Mutating an antibody against an archaeal Spt4/RpoE2 zinc finger protein

The surface this antibody covers is made of loops and short stretches of strand, with charged side chains lying among hydrophobic ones. It belongs to an Spt4/RpoE2 zinc finger domain-containing protein from Archaea. All structures and binding changes described here come from computation, and none is measured at the bench.

Target sequence: MIQKSGSYLACLECRRVFQKSQLKRQKKEANEQKLKCPYCGSTRFTNKFTNLILCLDPEKAQITEEIEPKIKKPGIYAFFLE

Starting antibody Fv: VH: QVQLQESGPGLVKPSETLSLTCTVSGGSITGLTHLWGWIRQPPGKGLEWIGSIYYSGNTNYNPSLKSRVTISVDTSKNQFSLKMNSMTAADTAVYYCARLGGIRRPSSGIFSDVRIYYWGQGTLVTVSS VL: QSALTQPPSVSGAPGQRVAISCTGSSANIGEENGVHWYQQLPRTAPKLLIYGNSVRFSGVPDRFSGSQSGTSASLVITGLQPEDEADYFCQSWDSSLNAVVFGTGTKVTVL

Folding the sequences together gives this model.
Amino acid sequence: MIQKSGSYLACLECRRVFQKSQLKRQKKEANEQKLKCPYCGSTRFTNKFTNLILCLDPEKAQITEEIEPKIKKPGIYAFFLE
Amino acid sequence: QVQLQESGPGLVKPSETLSLTCTVSGGSITGLTHLWGWIRQPPGKGLEWIGSIYYSGNTNYNPSLKSRVTISVDTSKNQFSLKMNSMTAADTAVYYCARLGGIRRPSSGIFSDVRIYYWGQGTLVTVSS
Amino acid sequence: QSALTQPPSVSGAPGQRVAISCTGSSANIGEENGVHWYQQLPRTAPKLLIYGNSVRFSGVPDRFSGSQSGTSASLVITGLQPEDEADYFCQSWDSSLNAVVFGTGTKVTVL
């Protein structure tokens, strides 16, 4: 039995995690052909990701120095993507 | 912000071993998504990736150079290094150290979709008797 | 040794548009492997310009843009400026080799 894919996508360039429904709604409203990351503009996403962090204050969090590209906004980020 | 500086001899005799060190400042070598690598460029020519290392010690090398290259990391000094054996005139190049990022990490544990975020200034290494 | 093909040179007058192609294979350009671009000013180290096909690195002007289609990518410079005269390299990951591969390089000349 094949399970439905998750309802979340990670951006393959900035690592930010979004609800798939949010990205689909934004694509429809903008009349675009591809899903687009609202933060970095990338059209590359994956539904296979692990090691999530919640960044509340990127200016104070030491974790922002361990991730490339540097985290500049609060949000949920995935460390490892496939 | 992060800075990378190559150090080592600028002249190497044929058949001898090149040894270079990269000192990392303005950031830690132990970044979770950071790879540390070496790229070279013969004068007036293109770029060639030599290899990279994750701070845990896992290495990945250019297949064409693998037999004579060793990259190592010293986390206590915030440094990583290149050794290249059996140098010839064809190895004369500017050598860059770099911080790379591997966006994809499949179950095999090897980062892929690798790109270079920061480059050192480069150091010219001449192979001449 | 390079797996990605670029034209050796392109030129344009100030204010014009130039485009640089980068051609690879299914092993190194596609859904799993993005294309990254570096600018190398004379006698300096390369610096990251565009990564992940189209994302501008910090501080890069919006006159630089990138795209990817099939096994090829393109860097476009609009409003060409004298300071854009440099060598430009594309780069990707080759999944069959597990290796970083660079393009052959393109010299941009501002007329």
């Amino acid at each position: 039995m094949i399970q439905k894919s998750g309802s979340y996508l990670a951006c393959l360039e900035c690592r930010r995690v979004f609800q798939k429904s949010q990205l689909k709604r934004q694509k429809k409203e903008a009349n675009e052909q591809k899903l687009k990351c609202p933060y970095c503009g990338s059209t590359r996403f994956t539904n296979k990701f692990t090691n999530l962090i919640l960044c509340l204050d990127p200016e104070k969090a030491q974790i922002t120095e361990e991730i490339e590209p540097k985290i500049k906004k609060p949000g949920i980020y995935a460390f490892f993507l496939e | 912000q992060v800075q990378l500086q190559e150090s080592g001899p600028g002249l190497v005799k044929p058949s001898e071993t090149l040894s270079l060190t990269c000192t990392v400042s303005g950031g830690s070598i132990t970044g979770l998504t950071h790879l540390w690598g070496w790229i070279r460029q013969p004068p007036g020519k293109g770029l060639e990736w030599i290899g990279s290392i994750y701070y845990s010690g896992n290495t990945n090398y250019n297949p064409s150079l693998k037999s004579r290259v060793t990259i190592s990391v010293d986390t206590s000094k915030n440094q990583f290094s290149l050794k290249m054996n059996s140098m010839t005139a064809a190895d004369t190049a500017v050598y860059y150290c770099a911080r790379l990022g591997g966006i994809r990490r499949p179950s095999s544990g090897i980062f892929s979709d690798v790109r270079i975020y920061y480059w050192g200034q480069g150091t010219l290494v001449t192979v001449s008797s | 040794q390079s797996a990605l093909t670029q034209p050796p040179s392109v030129s344009g007058a100030p204010g014009q548009r130039v485009a640089i192609s980068c051609t690879g294979s299914s092993a190194n350009i596609g859904e799993e492997n993005g294309v990254h671009w570096y600018q190398q000013l004379p006698r300096t180290a390369p610096k990251l310009l565009i990564y992940g096909n189209s994302v501008r690195f910090s501080g890069v002007p919006d006159r630089f843009s990138g795209s990817q289609s099939g096994t090829s990518a393109s860097l476009v410079i609009t409003g060409l400026q004298p300071e854009d005269e440099a060598d430009y390299f594309c780069q990707s990951w080759d999944s069959s080799l597990n290796a970083v591969v660079f393009g052959t390089g393109t010299k941009v000349t501002v007329l």

Antibody residues are marked HC for heavy chain or LC for light chain, and are numbered sequentially along each chain. Residues without either mark belong to the target. Each design is made from the parent, meaning the best design so far.

How does HC P106L, at a CDR-H3 proline that only grazes the target's Glu82, compare with the starting design? It probably binds about as well, and the mutation is not kept. The leucine finds no lasting contact, although HC Ile103 now touches Glu13. In this setting, the new side chain seems to have nothing to rest against.

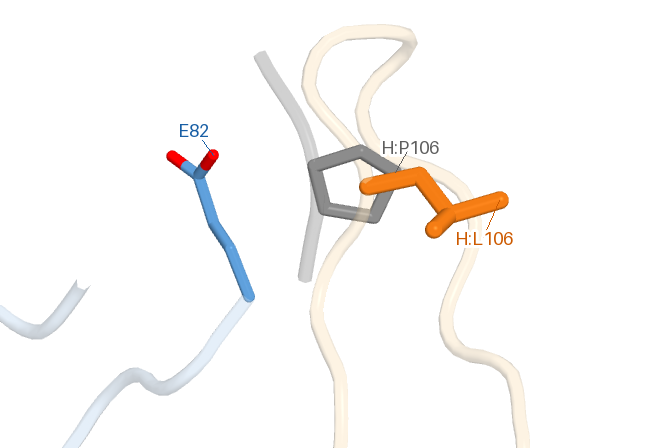
HC P106L near the target's Glu82, with the old side chain gray, the new one orange and target residues blue. Here and below, any dashes link polar atoms that lie close in one sampled model; some don't hold up in repeat predictions, and the text doesn't count them.

Is binding better after HC T33W, R99Y and P106L together, or not? In CDR-H1, HC Thr33 touches Arg15 and Ile67 and hydrogen-bonds to the backbone of Glu66 and Glu68. In CDR-H3, HC Arg99 forms a salt bridge with Glu68, and HC Pro106 grazes Glu82. Binding is predicted to be better, and this design becomes the parent.

HC Trp33 lies against Asn51, Ile67, Phe79 and Phe80, while HC Tyr99 rests on Glu68 and bonds to the Glu66 backbone. HC Leu106 now meets Lys48, Thr50 and Phe80, and its backbone bonds to Leu81 and Glu82. Burying more hydrophobic surface may outweigh the several hydrogen bonds that CDR-H1 gives up. No single mutation can take the credit, though the leucine alone is evidently not enough.

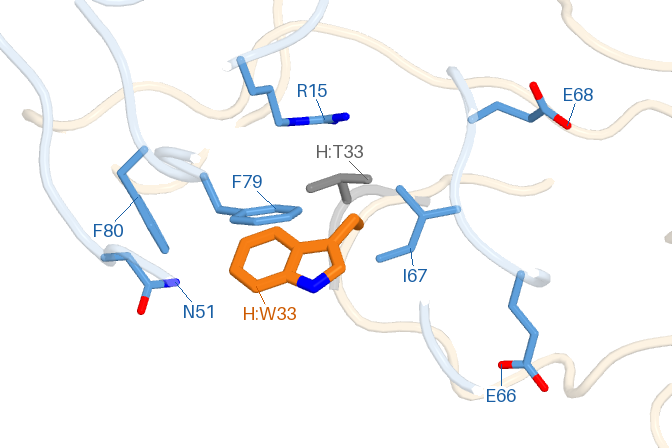
HC T33W among target residues including Arg15, Asn51, Ile67, Phe79 and Phe80.

True or false: LC V55T, at a CDR-L2 valine lying against Glu13, Cys40 and Ser42, would cost the antibody some binding? True, the predicted loss is large, and the parent stays. Threonine has nearly the shape of valine, yet it keeps only a faint contact with Cys40. Exchanging a methyl for a hydroxyl probably makes this side chain harder to bury.

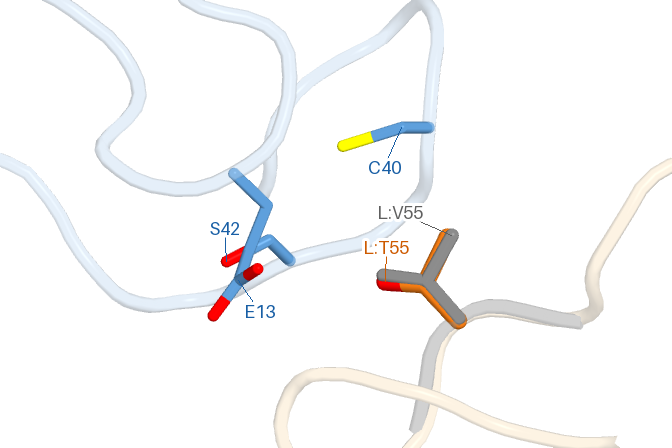
LC V55T beside the target's Glu13, Cys40 and Ser42.

Is LC Y51F, at a framework tyrosine that touches Glu13 and Pro69, likely to make the antibody stickier? No, it is predicted to be less sticky, so the tyrosine remains. Phenylalanine touches the same target residues, and the contacts do not explain the decline. The missing hydroxyl may suit the polar surroundings of Glu13.

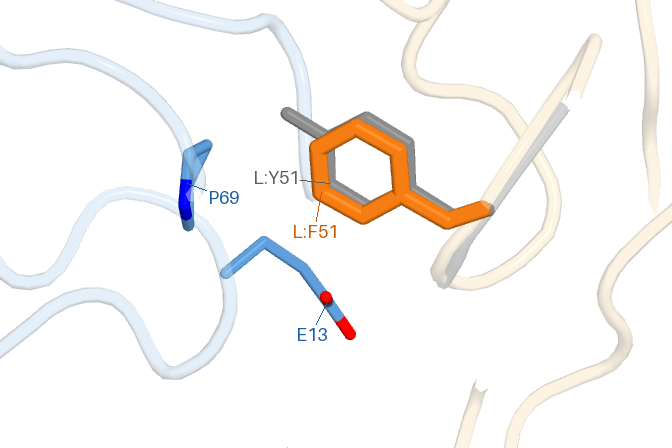
LC Y51F with the target's Glu13 and Pro69.

How does LC G52K affect binding, given that this CDR-L2 glycine just brushes Glu13 and Arg44? The design is expected to fall far short of the parent and is dropped. The antibody can no longer be placed reliably on the target, so there are no new contacts to interpret. A long, positive side chain may lack room here or be repelled by Arg44.

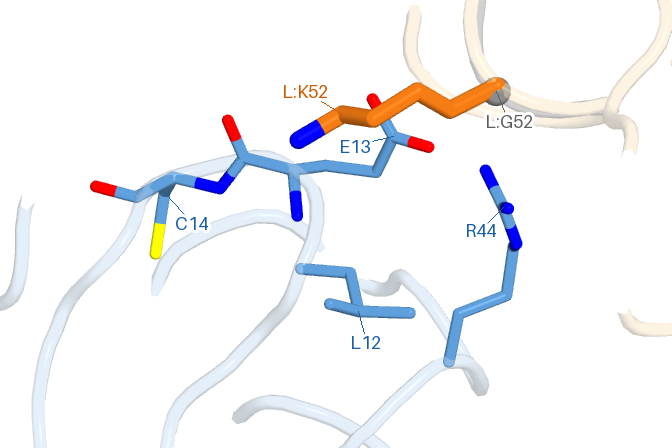
LC G52K laid onto the parent's pose, near the target's Leu12, Glu13, Cys14 and Arg44.

Is binding better after LC S54G, at a CDR-L2 serine in light contact with Gly41 and Ser42, or not? It is predicted to be far worse, and the serine stays. Glycine makes no stable contact, and elsewhere HC Trp33 loses Phe80 while gaining Ile63 and a bond to the Phe79 backbone. So light a contact hardly explains the loss, but glycine may loosen the loop that carries LC Val55.

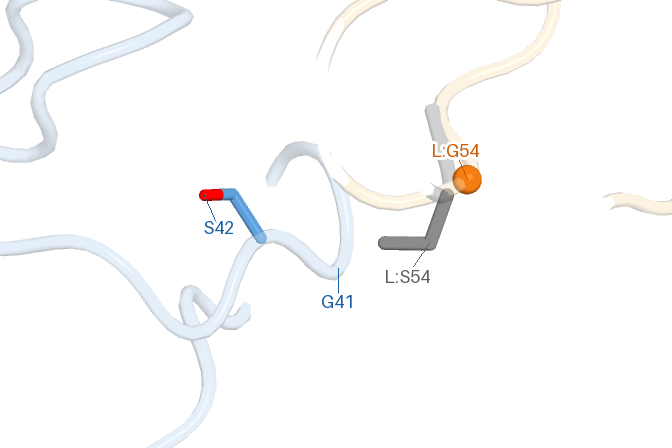
LC S54G next to the target's Gly41 and Ser42.

True or false: HC G102M, at a CDR-H3 glycine that skims Arg15, would weaken binding? True, computed binding falls, and the parent is retained. Methionine also only skims Arg15, while HC Arg104 leaves Phe80 and Leu81 for Leu12 and the like-charged Arg44. HC Tyr99 loses its bond to Glu66 as well. The added side chain appears to reshape the loop without earning a useful contact itself.

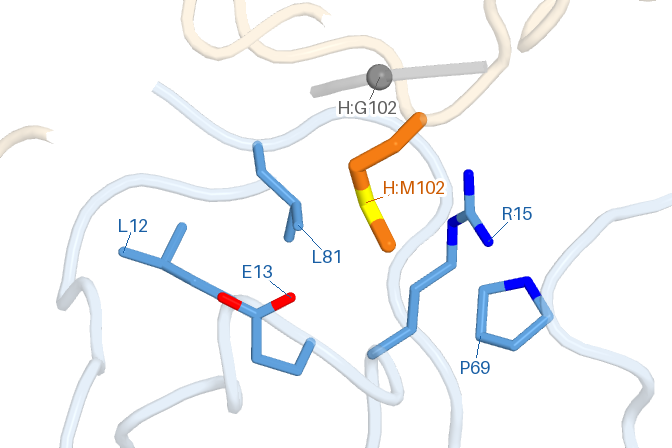
HC G102M with the target's Leu12, Glu13, Arg15, Pro69 and Leu81.

Is HC Y117D, at a CDR-H3 tyrosine resting on Glu68, likely to tighten the antibody's hold? No, the predicted hold is much weaker, and the mutation is discarded. No dependable model of the complex emerges. Aspartate removes the ring and would put a negative charge near a glutamate, and either change could be responsible.

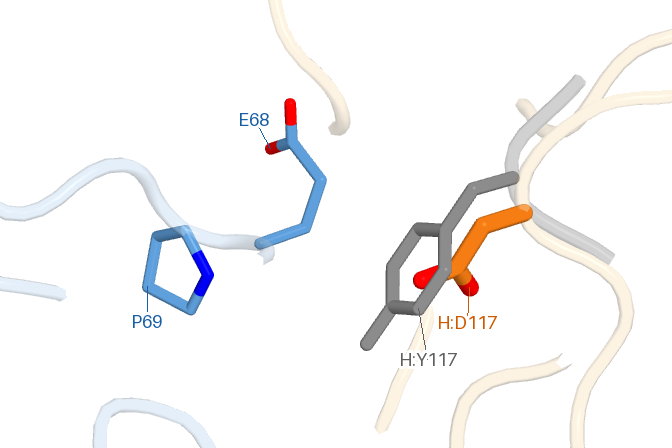
HC Y117D beside the target's Glu68 and Pro69.

How do HC R104M, R105K and L106W together compare with the parent? In this stretch of CDR-H3, HC Arg104 touches Phe80 and pairs backbones with Leu81, and HC Arg105 bonds to the Glu82 backbone. HC Leu106 contacts Lys48, Thr50 and Phe80 and bonds to Leu81 and Glu82. The design probably underperforms the parent and is set aside.

HC Met104 keeps Phe80, HC Lys105 leans on Glu82, and HC Trp106 keeps Thr50, Phe80 and Glu82. However, the backbone bonds to Leu81 disappear, as does one from LC Glu31 to Arg44. Poorer backbone pairing is a plausible cause, though it cannot be traced to one mutation.

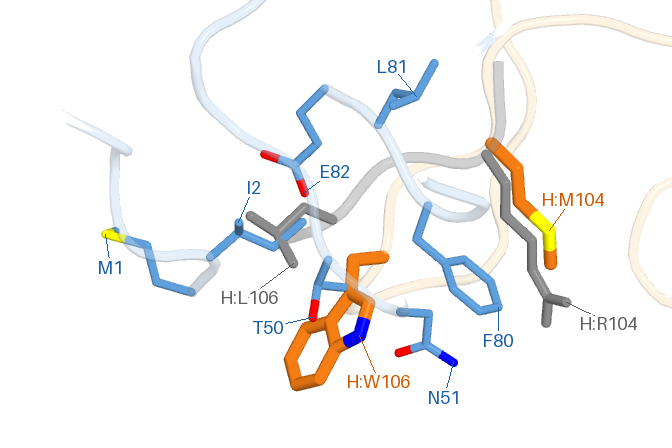
HC L106W and R104M among target residues including Thr50, Phe80, Leu81 and Glu82.

Is binding better after HC G102P, again at the glycine that skims Arg15, or not? The prediction is far worse, so the glycine stays. The design has no trustworthy bound arrangement. Since methionine also does harm here, the loop probably needs the small size of glycine or its freedom to take unusual backbone angles, which proline sharply restricts.

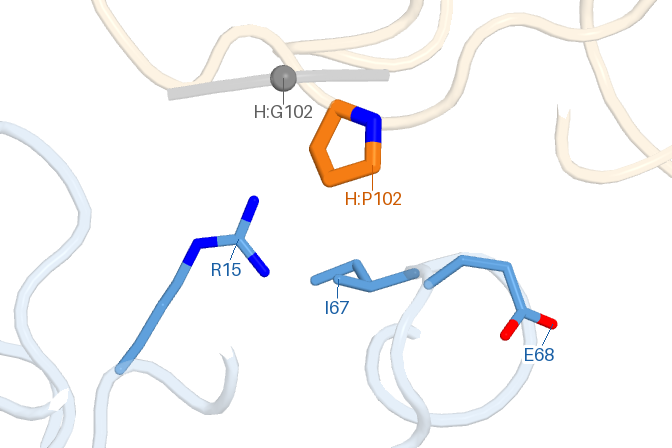
HC G102P laid onto the parent's pose, with the target's Arg15, Ile67 and Glu68.

True or false: combining HC G102T, HC L106I and LC N53F would cost some binding? HC Gly102 skims Arg15, HC Leu106 lies on Lys48, Thr50 and Phe80 and bonds to Leu81 and Glu82, and LC Asn53 in CDR-L2 just reaches Arg44. True, a large loss is predicted, and none is carried forward. The complex is too uncertain to show contacts. Replacing HC Gly102 is a reasonable suspect given the earlier designs, but the other mutations may contribute.

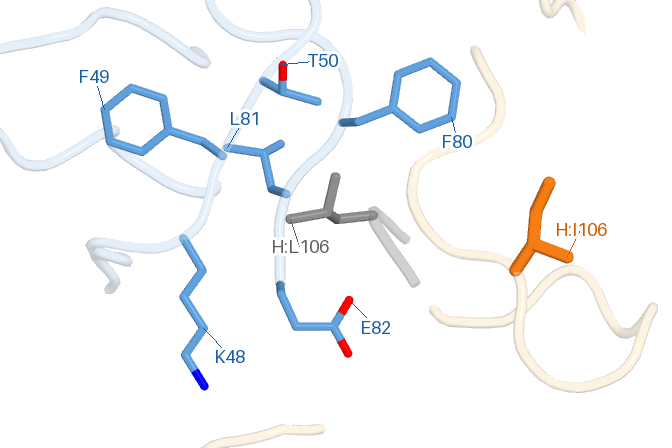
HC L106I laid onto the parent's pose, near target residues including Lys48, Thr50 and Phe80.

Is HC H34F likely to make the antibody stickier? This CDR-H1 histidine touches Ile67 and Glu68 and bonds to the Glu68 backbone. Yes, the design is predicted to be stickier, and it becomes the parent. Phenylalanine itself only brushes Glu66, but HC Tyr99 gains a hydrogen bond to the Glu68 backbone. The benefit may be indirect, with the tyrosine taking over a partner that the histidine releases.

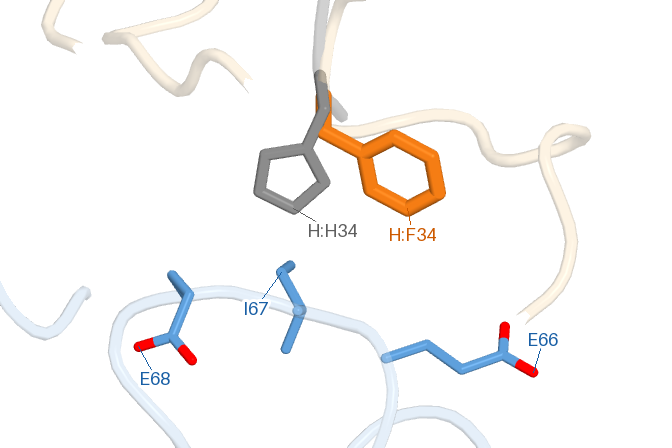
HC H34F alongside the target's Glu66, Ile67 and Glu68.

How does HC R115K affect binding, at a CDR-H3 arginine that forms a salt bridge with Glu13 and sits close to Arg44? It is expected to bind less well than the parent and is not kept. Lysine preserves the bridge and remains near Arg44, but LC Val55 loses touch with Glu13, and HC Arg105 comes close to the like charge of Arg44. Charge alone seems insufficient, and the broad, flat tip of arginine may position Glu13 better.

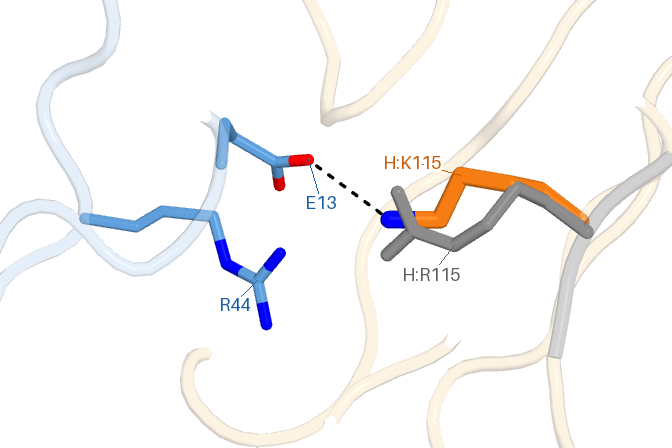
HC R115K with the target's Glu13 and Arg44.

Is binding better after HC L32R, at a CDR-H1 leucine with no lasting target contact in the parent, or not? Yes, predicted binding improves, and this design becomes the parent. The arginine forms a salt bridge with Glu65 and also bonds to it through its own backbone. HC Phe34 gains Glu65 and HC Val2 gains Glu66, while LC Tyr51 loses Pro69. A long, positive side chain plausibly draws this edge of the antibody toward the acidic loop.

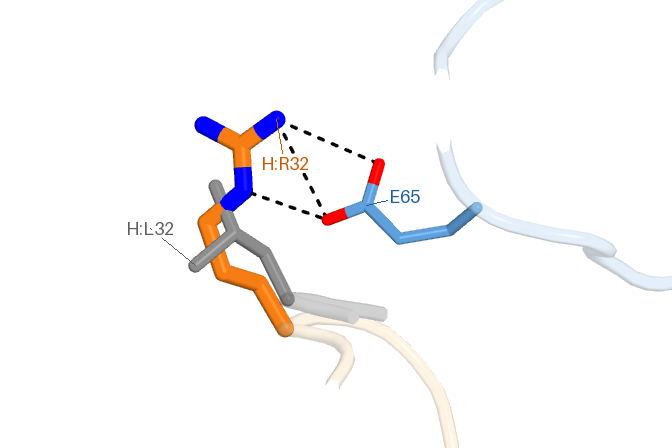
HC L32R beside the target's Glu65.

True or false: HC Y99F, at the tyrosine that rests on Glu68 and bonds to the backbone of Glu66 and Glu68, would cost some binding? True, modelled binding drops sharply, and the tyrosine stays. Phenylalanine still rests on Glu68 but cannot make those hydrogen bonds, and HC Arg32 loses its hold on Glu65. Only a hydroxyl is removed, which suggests that this group anchors the acidic loop.

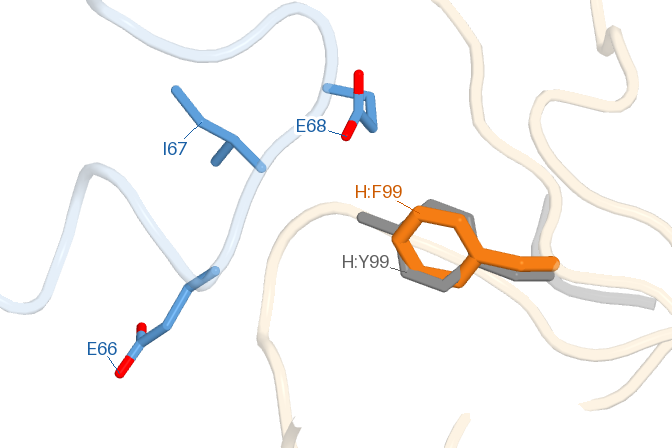
HC Y99F with the target's Glu66, Ile67 and Glu68.

Are HC R115Y, LC G34Q and LC Y51E together likely to make the antibody stickier? HC Arg115 bridges to Glu13 near Arg44, LC Gly34 in CDR-L1 grazes Arg44, and LC Tyr51 lies against Glu13. No, the design is predicted to be far less sticky, and the parent stands. No reliable placement on the target is found. Removing the positive partner of Glu13 while adding a negative neighbor is probably unfavorable, though the three effects cannot be separated.

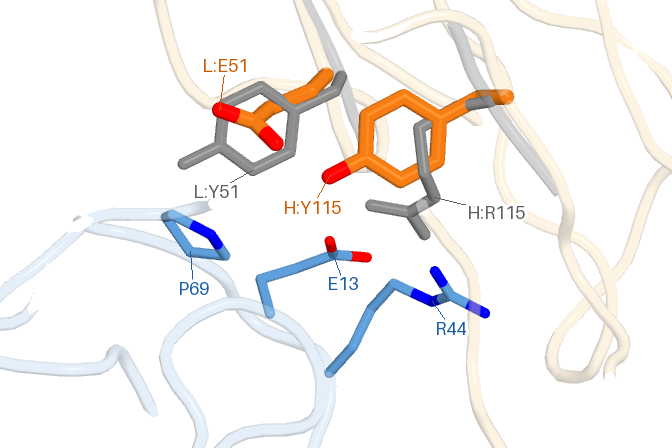
HC R115Y and LC Y51E laid onto the parent's pose, with the target's Glu13, Arg44 and Pro69.

The best design overall carries HC L32R, T33W, H34F, R99Y and P106L, with the light chain unchanged. It is predicted to bind far better than the starting antibody, and its interface is modelled with confidence.

Final sequence: VH: QVQLQESGPGLVKPSETLSLTCTVSGGSITGRWFLWGWIRQPPGKGLEWIGSIYYSGNTNYNPSLKSRVTISVDTSKNQFSLKMNSMTAADTAVYYCAYLGGIRRLSSGIFSDVRIYYWGQGTLVTVSS VL: QSALTQPPSVSGAPGQRVAISCTGSSANIGEENGVHWYQQLPRTAPKLLIYGNSVRFSGVPDRFSGSQSGTSASLVITGLQPEDEADYFCQSWDSSLNAVVFGTGTKVTVL

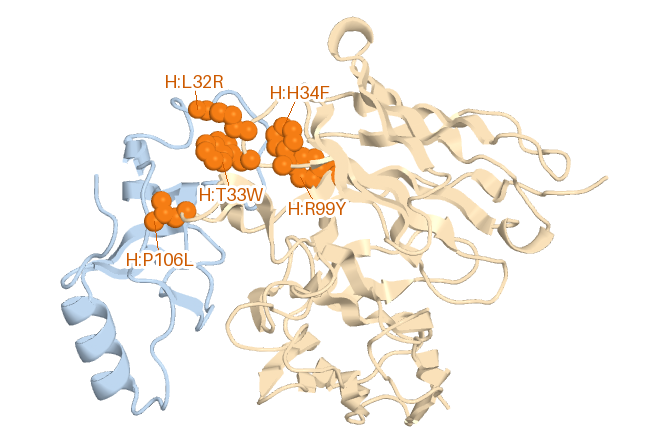
The whole final complex, with the target pale blue, the antibody pale orange and side chains that differ from the start as orange spheres.

The predictions favor a binder that holds three parts of this target. Along the acidic loop from Glu65 to Glu68, they favor arginine at HC 32, phenylalanine over histidine at HC 34, and tyrosines at HC 99 and HC 117, with the hydroxyl of HC Tyr99 especially important. Around Phe79 and Phe80, they favor hydrophobic cover from HC Trp33 and HC Leu106, which arrive together with HC Tyr99, and backbone bonds from CDR-H3 to Leu81 and Glu82. Around Glu13 and Cys40, they favor keeping HC Arg115, LC Tyr51 and the nonpolar LC Val55, where even close chemical relatives fare worse.

They disfavor acidic replacements facing the target's glutamates, bulkier residues in place of HC Gly102 or LC Gly52, and glycine in place of LC Ser54. Those three small residues make little contact with the target, but they probably let the antibody's loops fit against it.